# Editing a minibinder against TIFA

The starting design is a 69-residue helical minibinder that rests its third helix against TIFA (TRAF-interacting protein with FHA domain-containing protein A), here from an even-toed ungulate.

Target sequence: MSGFEDADTEETVTCLQMTVYHPGYQRSGIFQSIRFFNREKLSSSEVVKFGRNSNTCHYTFQDKQVSRVQFSLQLFKKFGSSVLSFEIKNMSKRTNLIVDNKELGYLNKMDLPYKCMVRFGDYQFLIEKEDGESLEFFEIQFTLSTTPLLQENNWLPEPIPECGGYSSSSTQNNSPIEMGENEW

Starting binder: SYQEEILAYFEEKEKYADKVPGLEEKIREARYYRDKKIDLDEEQLQELYNFKFQLELAVIKIEKELKKQ

Co-folded model of the target and the binder:
Amino acid sequence: MSGFEDADTEETVTCLQMTVYHPGYQRSGIFQSIRFFNREKLSSSEVVKFGRNSNTCHYTFQDKQVSRVQFSLQLFKKFGSSVLSFEIKNMSKRTNLIVDNKELGYLNKMDLPYKCMVRFGDYQFLIEKEDGESLEFFEIQFTLSTTPLLQENNWLPEPIPECGGYSSSSTQNNSPIEMGENEW
Amino acid sequence: SYQEEILAYFEEKEKYADKVPGLEEKIREARYYRDKKIDLDEEQLQELYNFKFQLELAVIKIEKELKKQ
Repeated sequence: MSGFEDADTEETVTCLQMTVYHPGYQRSGIFQSIRFFNREKLSSSEVVKFGRNSNTCHYTFQDKQVSRVQFSLQLFKKFGSSVLSFEIKNMSKRTNLIVDNKELGYLNKMDLPYKCMVRFGDYQFLIEKEDGESLEFFEIQFTLSTTPLLQENNWLPEPIPECGGYSSSSTQNNSPIEMGENEW
Repeated sequence: SYQEEILAYFEEKEKYADKVPGLEEKIREARYYRDKKIDLDEEQLQELYNFKFQLELAVIKIEKELKKQ
């Protein structure tokens, strides 16, 4: 009897680490509902919604260019997998949701990769999943980036120029004028 | 078959149908396919599995709430 309570609190919990960037963060309260650097625990059955509407969304953006519900995340397990993951779904008719190099239209959805860049408008989210075993809870933790995340994702060790089709590769292994460090 | 295993699970959890939207409908649908010997294709099986997983999550929440009583 007493062991059930302790066992629940000791399970590893899946966490989404979300590093967030928007060029206008400093001038506005666009991330009003987001508590950066804080692990929030959510019920495993929760569909987490991001958008402008504070009545329906768990995380809101004070930005008229964001749809009332922009996208959602839901705990997911693909058939045949032993690992918990998330399904991401675009809820916006106005903007496509870009997950790495894939573009999702309205109501389109996909499995969230272990590490990926999610973008819409000027918003950038680098999302990294930490595995967990709990079927009761998952966690989300937000970190603020003061520099564009595409620069960090494009922080490549010098790409080796072995590709035959340079014209299509946009290798950009020349001067990284704007591709500086993330210390702005 | 895997289809039959999922239906058995849905039927086992039918006692929670009041708390799980769509469970009764899914049971009726799955029984229809079984009774008509309709094999689900890969997409249909994935959808059925997705519902089963969400049902598992819901059951965990329901049973935890019942324990608090």

The binder's Y49, F53 and Q54 lie along a target strand and loop running from Q74 to F79. Farther along helix 3, L57 and I60 meet target L135, while Y2, in helix 1, leans on target F79.

All structures and outcomes here are computed, and none has been checked in the lab. Each design edits the best one so far, called the incumbent, and is compared with it.

## 1. Y49W/I60V/K67G

Is the Y49W/I60V/K67G design predicted to be a stronger binder?

Result: No, it is predicted to be much weaker. In the incumbent, Y49 lies against target K77, K78 and F79, I60 meets target L135 and E136, and K67 only grazes the target. The edited binder cannot be placed reliably, and no single edit can be blamed.

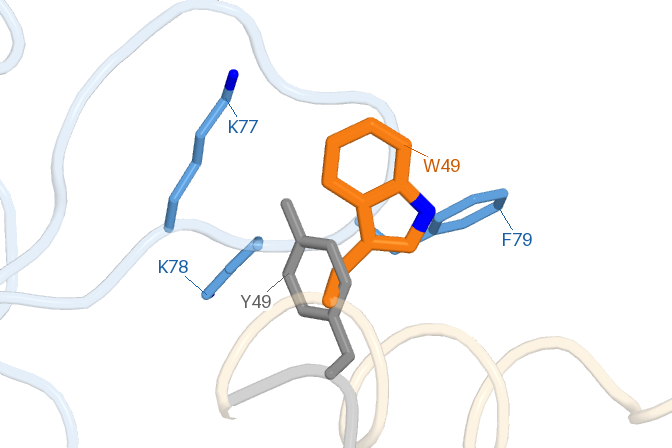
Y49W beside target K77, K78 and F79, with the old side chain gray, the new one orange and target residues blue. These views use one predicted model apiece and draw its polar contacts as dashes; the text counts only contacts that most of the models share.

## 2. Q54L/L57Q/K64H

Does Q54L/L57Q/K64H weaken predicted binding?

Result: Yes, severely. Q54 normally hydrogen-bonds to target Q74 and the L75 backbone, L57 nestles against target S44, L75 and L135, and K64 is peripheral. No dependable pose emerges. Leucine cannot make glutamine's side-chain hydrogen bonds, and glutamine may suit a greasy patch poorly, but the effects are not separated.

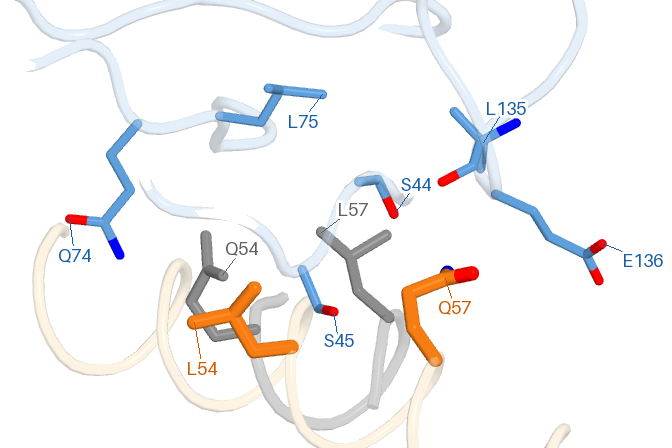
Q54L and L57Q near target S44, Q74, L75 and L135.

## 3. K64R

Suppose someone swaps in K64R. Would that be a predicted upgrade for binding?

Result: No, a downgrade. K64, late in helix 3, only brushes target E136 and F137. Arginine keeps the positive charge, yet the pose becomes uncertain. Such faint contacts do not explain the loss.

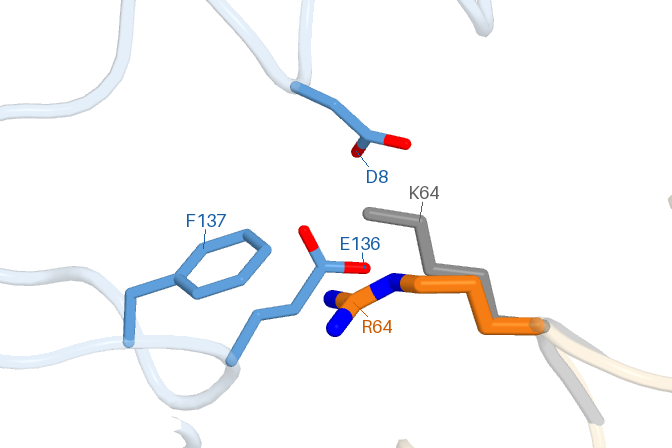
K64R laid onto the incumbent's pose, near target D8, E136 and F137.

## 4. F53E

Does F53E leave modelled binding intact?

Result: No, it impairs it badly. F53 sits mid-interface, among target L75, F76, K77, L84 and L135. With glutamate, the binder finds no convincing placement, probably because a charge replaces an aromatic ring in largely hydrophobic surroundings.

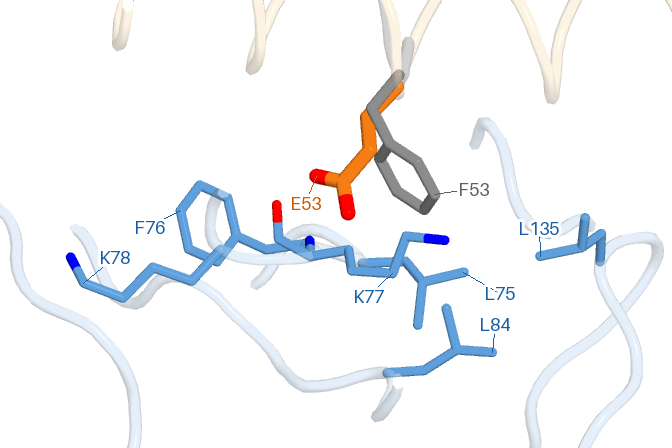
F53E laid onto the incumbent's pose, among target L75, F76, K77, L84 and L135.

## 5. I60K

Does I60K strengthen computed binding to the target?

Result: No, it gets weaker. I60 rests against target L135 and E136. Lysine could in principle pair with that glutamate, but no trustworthy pose supports this. Losing isoleucine's hydrophobic contact is a plausible cost.

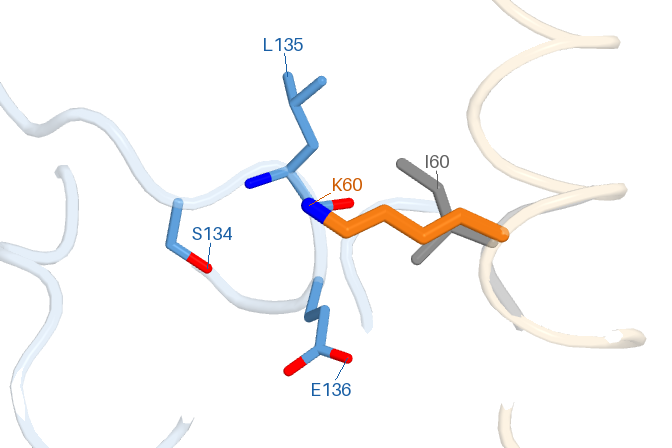
I60K laid onto the incumbent's pose, beside target S134, L135 and E136.

## 6. N50Q

Is the N50Q design predicted to be a stronger binder?

Result: Yes, much stronger, and it becomes the incumbent. N50, in helix 3, scarcely reaches target F76. Q50 lies against that ring and hydrogen-bonds to the backbone of target L75 and K77. An extra methylene apparently brings the amide within reach.

Nearby, binder Q46 gains contact with target F76, K78 and the K77 backbone. Binder F53 lets go of target L135, and binder I60 of target E136.

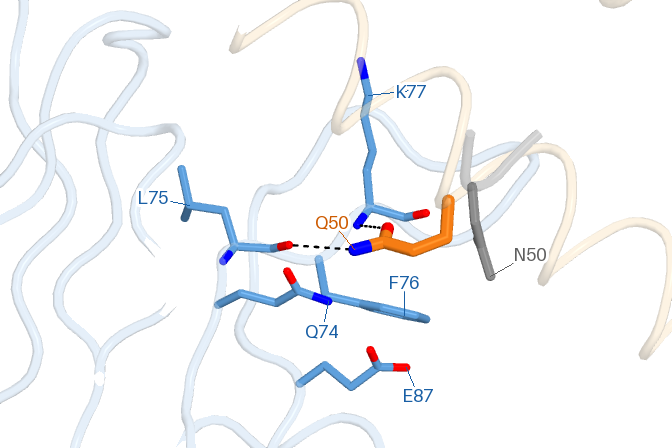
N50Q alongside target L75, F76 and K77.

## 7. R31V/Y49F/Q54R

Does R31V/Y49F/Q54R weaken predicted binding?

Result: Yes, it does. Position 31, in helix 2, has no lasting target contact either way, and F49 keeps tyrosine's packing partners. R54 hydrogen-bonds to target Q74 but gives up glutamine's bond to the L75 backbone. That loss is a suspect, though this design does not isolate it.

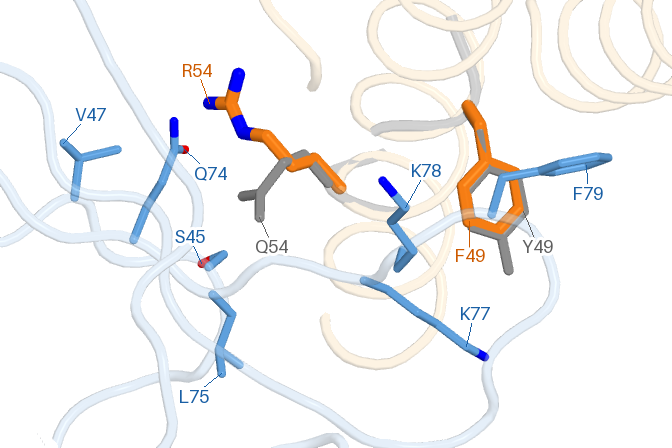
Y49F and Q54R near target Q74, L75, K77, K78 and F79.

## 8. E25K

Suppose E25K goes in. Would that be an upgrade for modelled binding?

Result: No, a large downgrade. E25 sits in helix 2 without a stable target contact, yet reversing its charge leaves the binder's placement unresolved. The interface contacts offer no explanation.

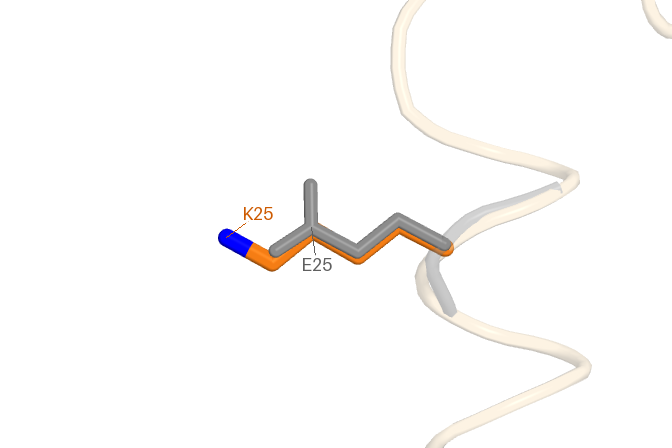
E25K laid onto the incumbent's pose, with no target residue close enough to draw.

## 9. D35E/Q46D/I60K

Does D35E/Q46D/I60K leave predicted binding intact?

Result: No, it impairs it greatly. D35, in helix 2, has no steady partner on the target, but Q46 hydrogen-bonds to the backbone of target K77 and F79, and I60 touches target L135. No reliable pose survives. Shorter, charged aspartate may fail to replace Q46, although I60K, already unfavorable alone, could also be responsible.

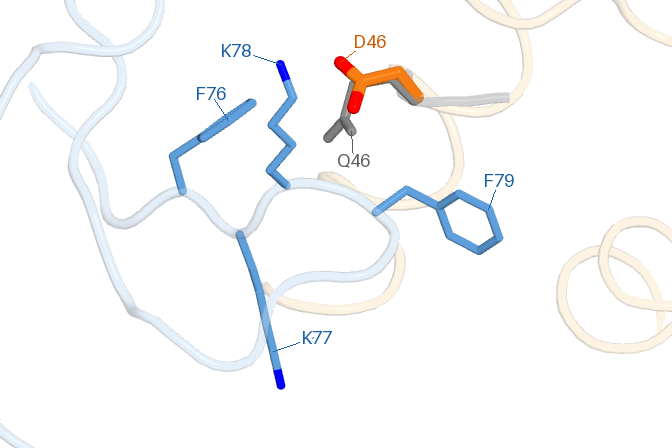
Q46D laid onto the incumbent's pose, beside target F76, K77, K78 and F79.

## 10. Q54R

Does Q54R alone strengthen computed binding?

Result: No, it gets far weaker. Q54 touches target Q74 and bonds to the L75 backbone, whereas arginine leaves the pose in doubt. Together with design 7, this suggests that a neutral amide fits better than a long, charged side chain. Why the edit fares worse alone is unclear.

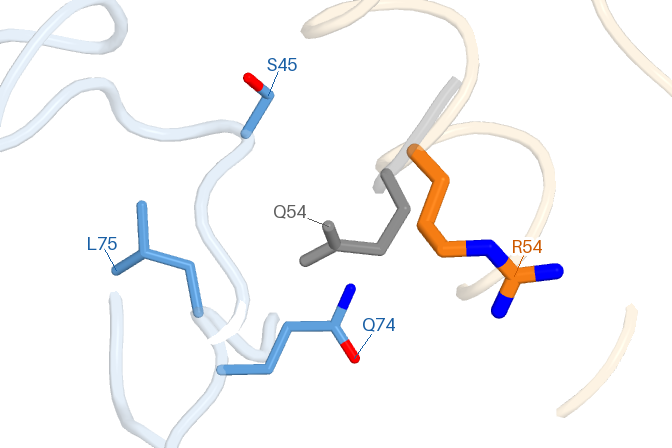
Q54R near target S45, Q74 and L75.

## 11. K64R

With Q50 now in place, is the K64R design predicted to be a stronger binder?

Result: No, it is predicted to be much weaker. In this incumbent, K64 forms a salt bridge with target E136, and arginine keeps it. The losses lie elsewhere: binder E47 drops its salt bridge to target K109, and binder Q54 and L57 lose their hold on target L75. The bulkier arginine may shift how the helix sits.

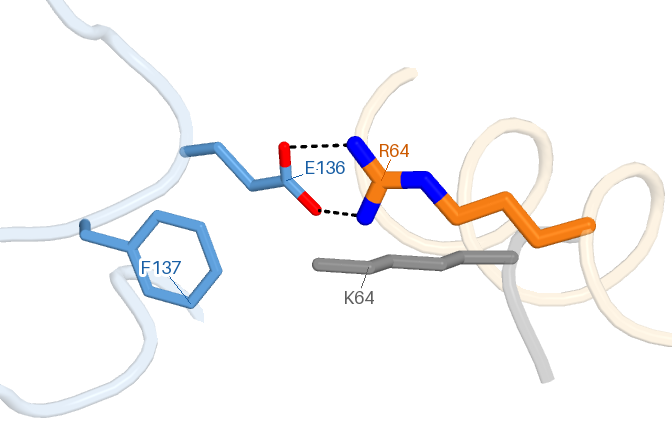
K64R beside target E136 and F137.

## 12. L45V

Does L45V weaken modelled binding?

Result: Yes, sharply. L45, early in helix 3, only skims target F79, yet with valine there is no credible pose. Beta-branched valine is less comfortable in helices, which might matter; the contact alone does not account for the drop.

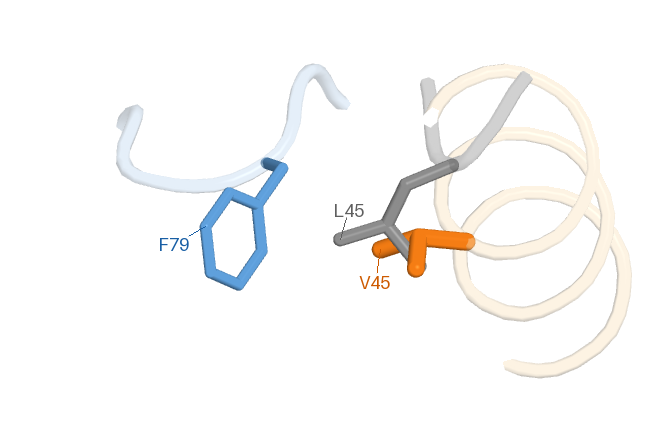
L45V next to target F79.

## 13. E47D/Y49F/A58K

Suppose someone swaps in E47D/Y49F/A58K. Would that be a predicted upgrade for binding?

Result: Yes, an upgrade, and all three edits join N50Q in the new incumbent. E47 pairs with target K109 but also sits near the negative target E87. Shorter D47 keeps the salt bridge without that close approach, possibly easing repulsion. F49 retains the packing against target K77, K78 and F79, and K58, like alanine, hardly touches target S45. No edit can take sole credit.

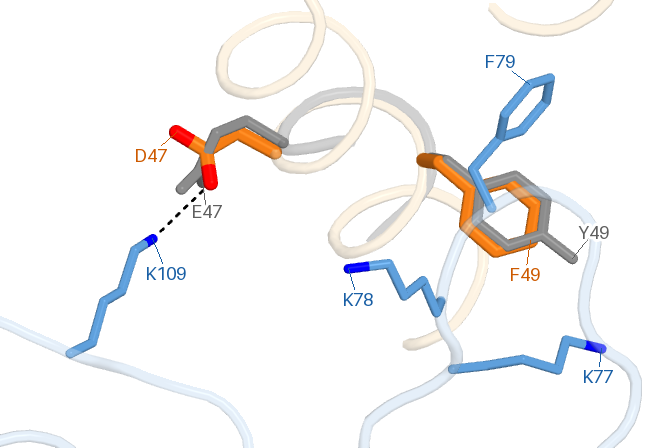
Y49F and E47D with target K77, K78, F79 and K109.

## 14. Q46E/F49Y/Q50N

Does Q46E/F49Y/Q50N leave computed binding intact?

Result: No, it impairs it heavily. Q46 and Q50 both hydrogen-bond to the target backbone, while E46 and N50 make no lasting target contact. Binder D47 also loses target K109. Y49 adds a bond to the target K77 backbone, and some contacts return farther along the helix, but these apparently cannot compensate.

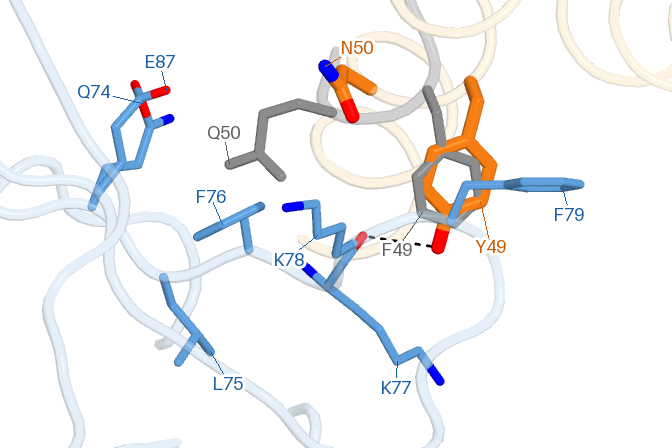
F49Y and Q50N along target L75, F76, K77, K78 and F79.

## 15. Q50N

Does Q50N by itself strengthen predicted binding?

Result: No, it gets much weaker. Asparagine still touches target F76 but loses glutamine's bonds to the L75 and K77 backbone. Binder Q46 also loses its bond to target K77, and binder D47 its salt bridge. This reversal of design 6 supports the idea that side-chain reach matters here.

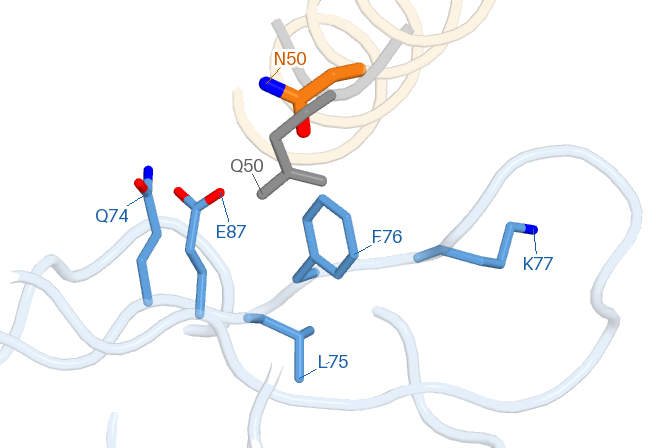
Q50N alongside target L75, F76 and K77.

## What this target wants

The best overall is design 13, which carries E47D/Y49F/N50Q/A58K and is predicted to bind far better than the start, with a confidently modelled interface.

Final binder: SYQEEILAYFEEKEKYADKVPGLEEKIREARYYRDKKIDLDEEQLQDLFQFKFQLELKVIKIEKELKKQ

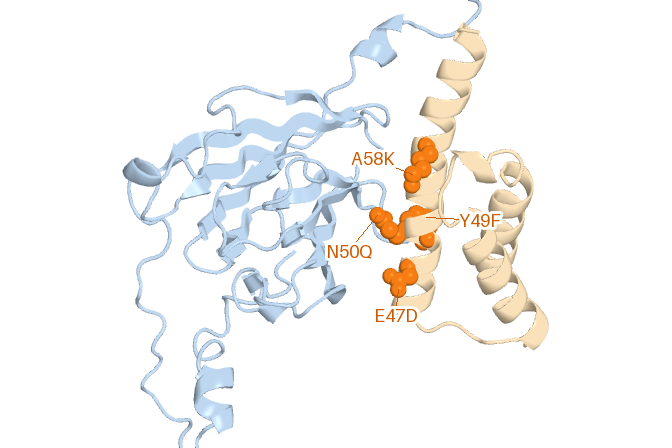
The final complex, with the target pale blue, the binder pale orange and side chains that differ from the start as orange spheres.

The predictions favor a helix that offers glutamines at 46, 50 and 54 to the backbone of target L75, K77 and F79. The evidence is clearest at 50, where asparagine seems too short. They also favor hydrophobic packing alongside: aromatic rings at binder positions 49 and 53, leucines at 45 and 57, and isoleucine at 60. Binder D47 and K64 add salt bridges to target K109 and E136.

The predictions argue against glutamate at binder position 53, lysine at 60, and arginine at 54 or 64. Even mild or remote edits deserve checking, since L45V and E25K each carry a large predicted cost.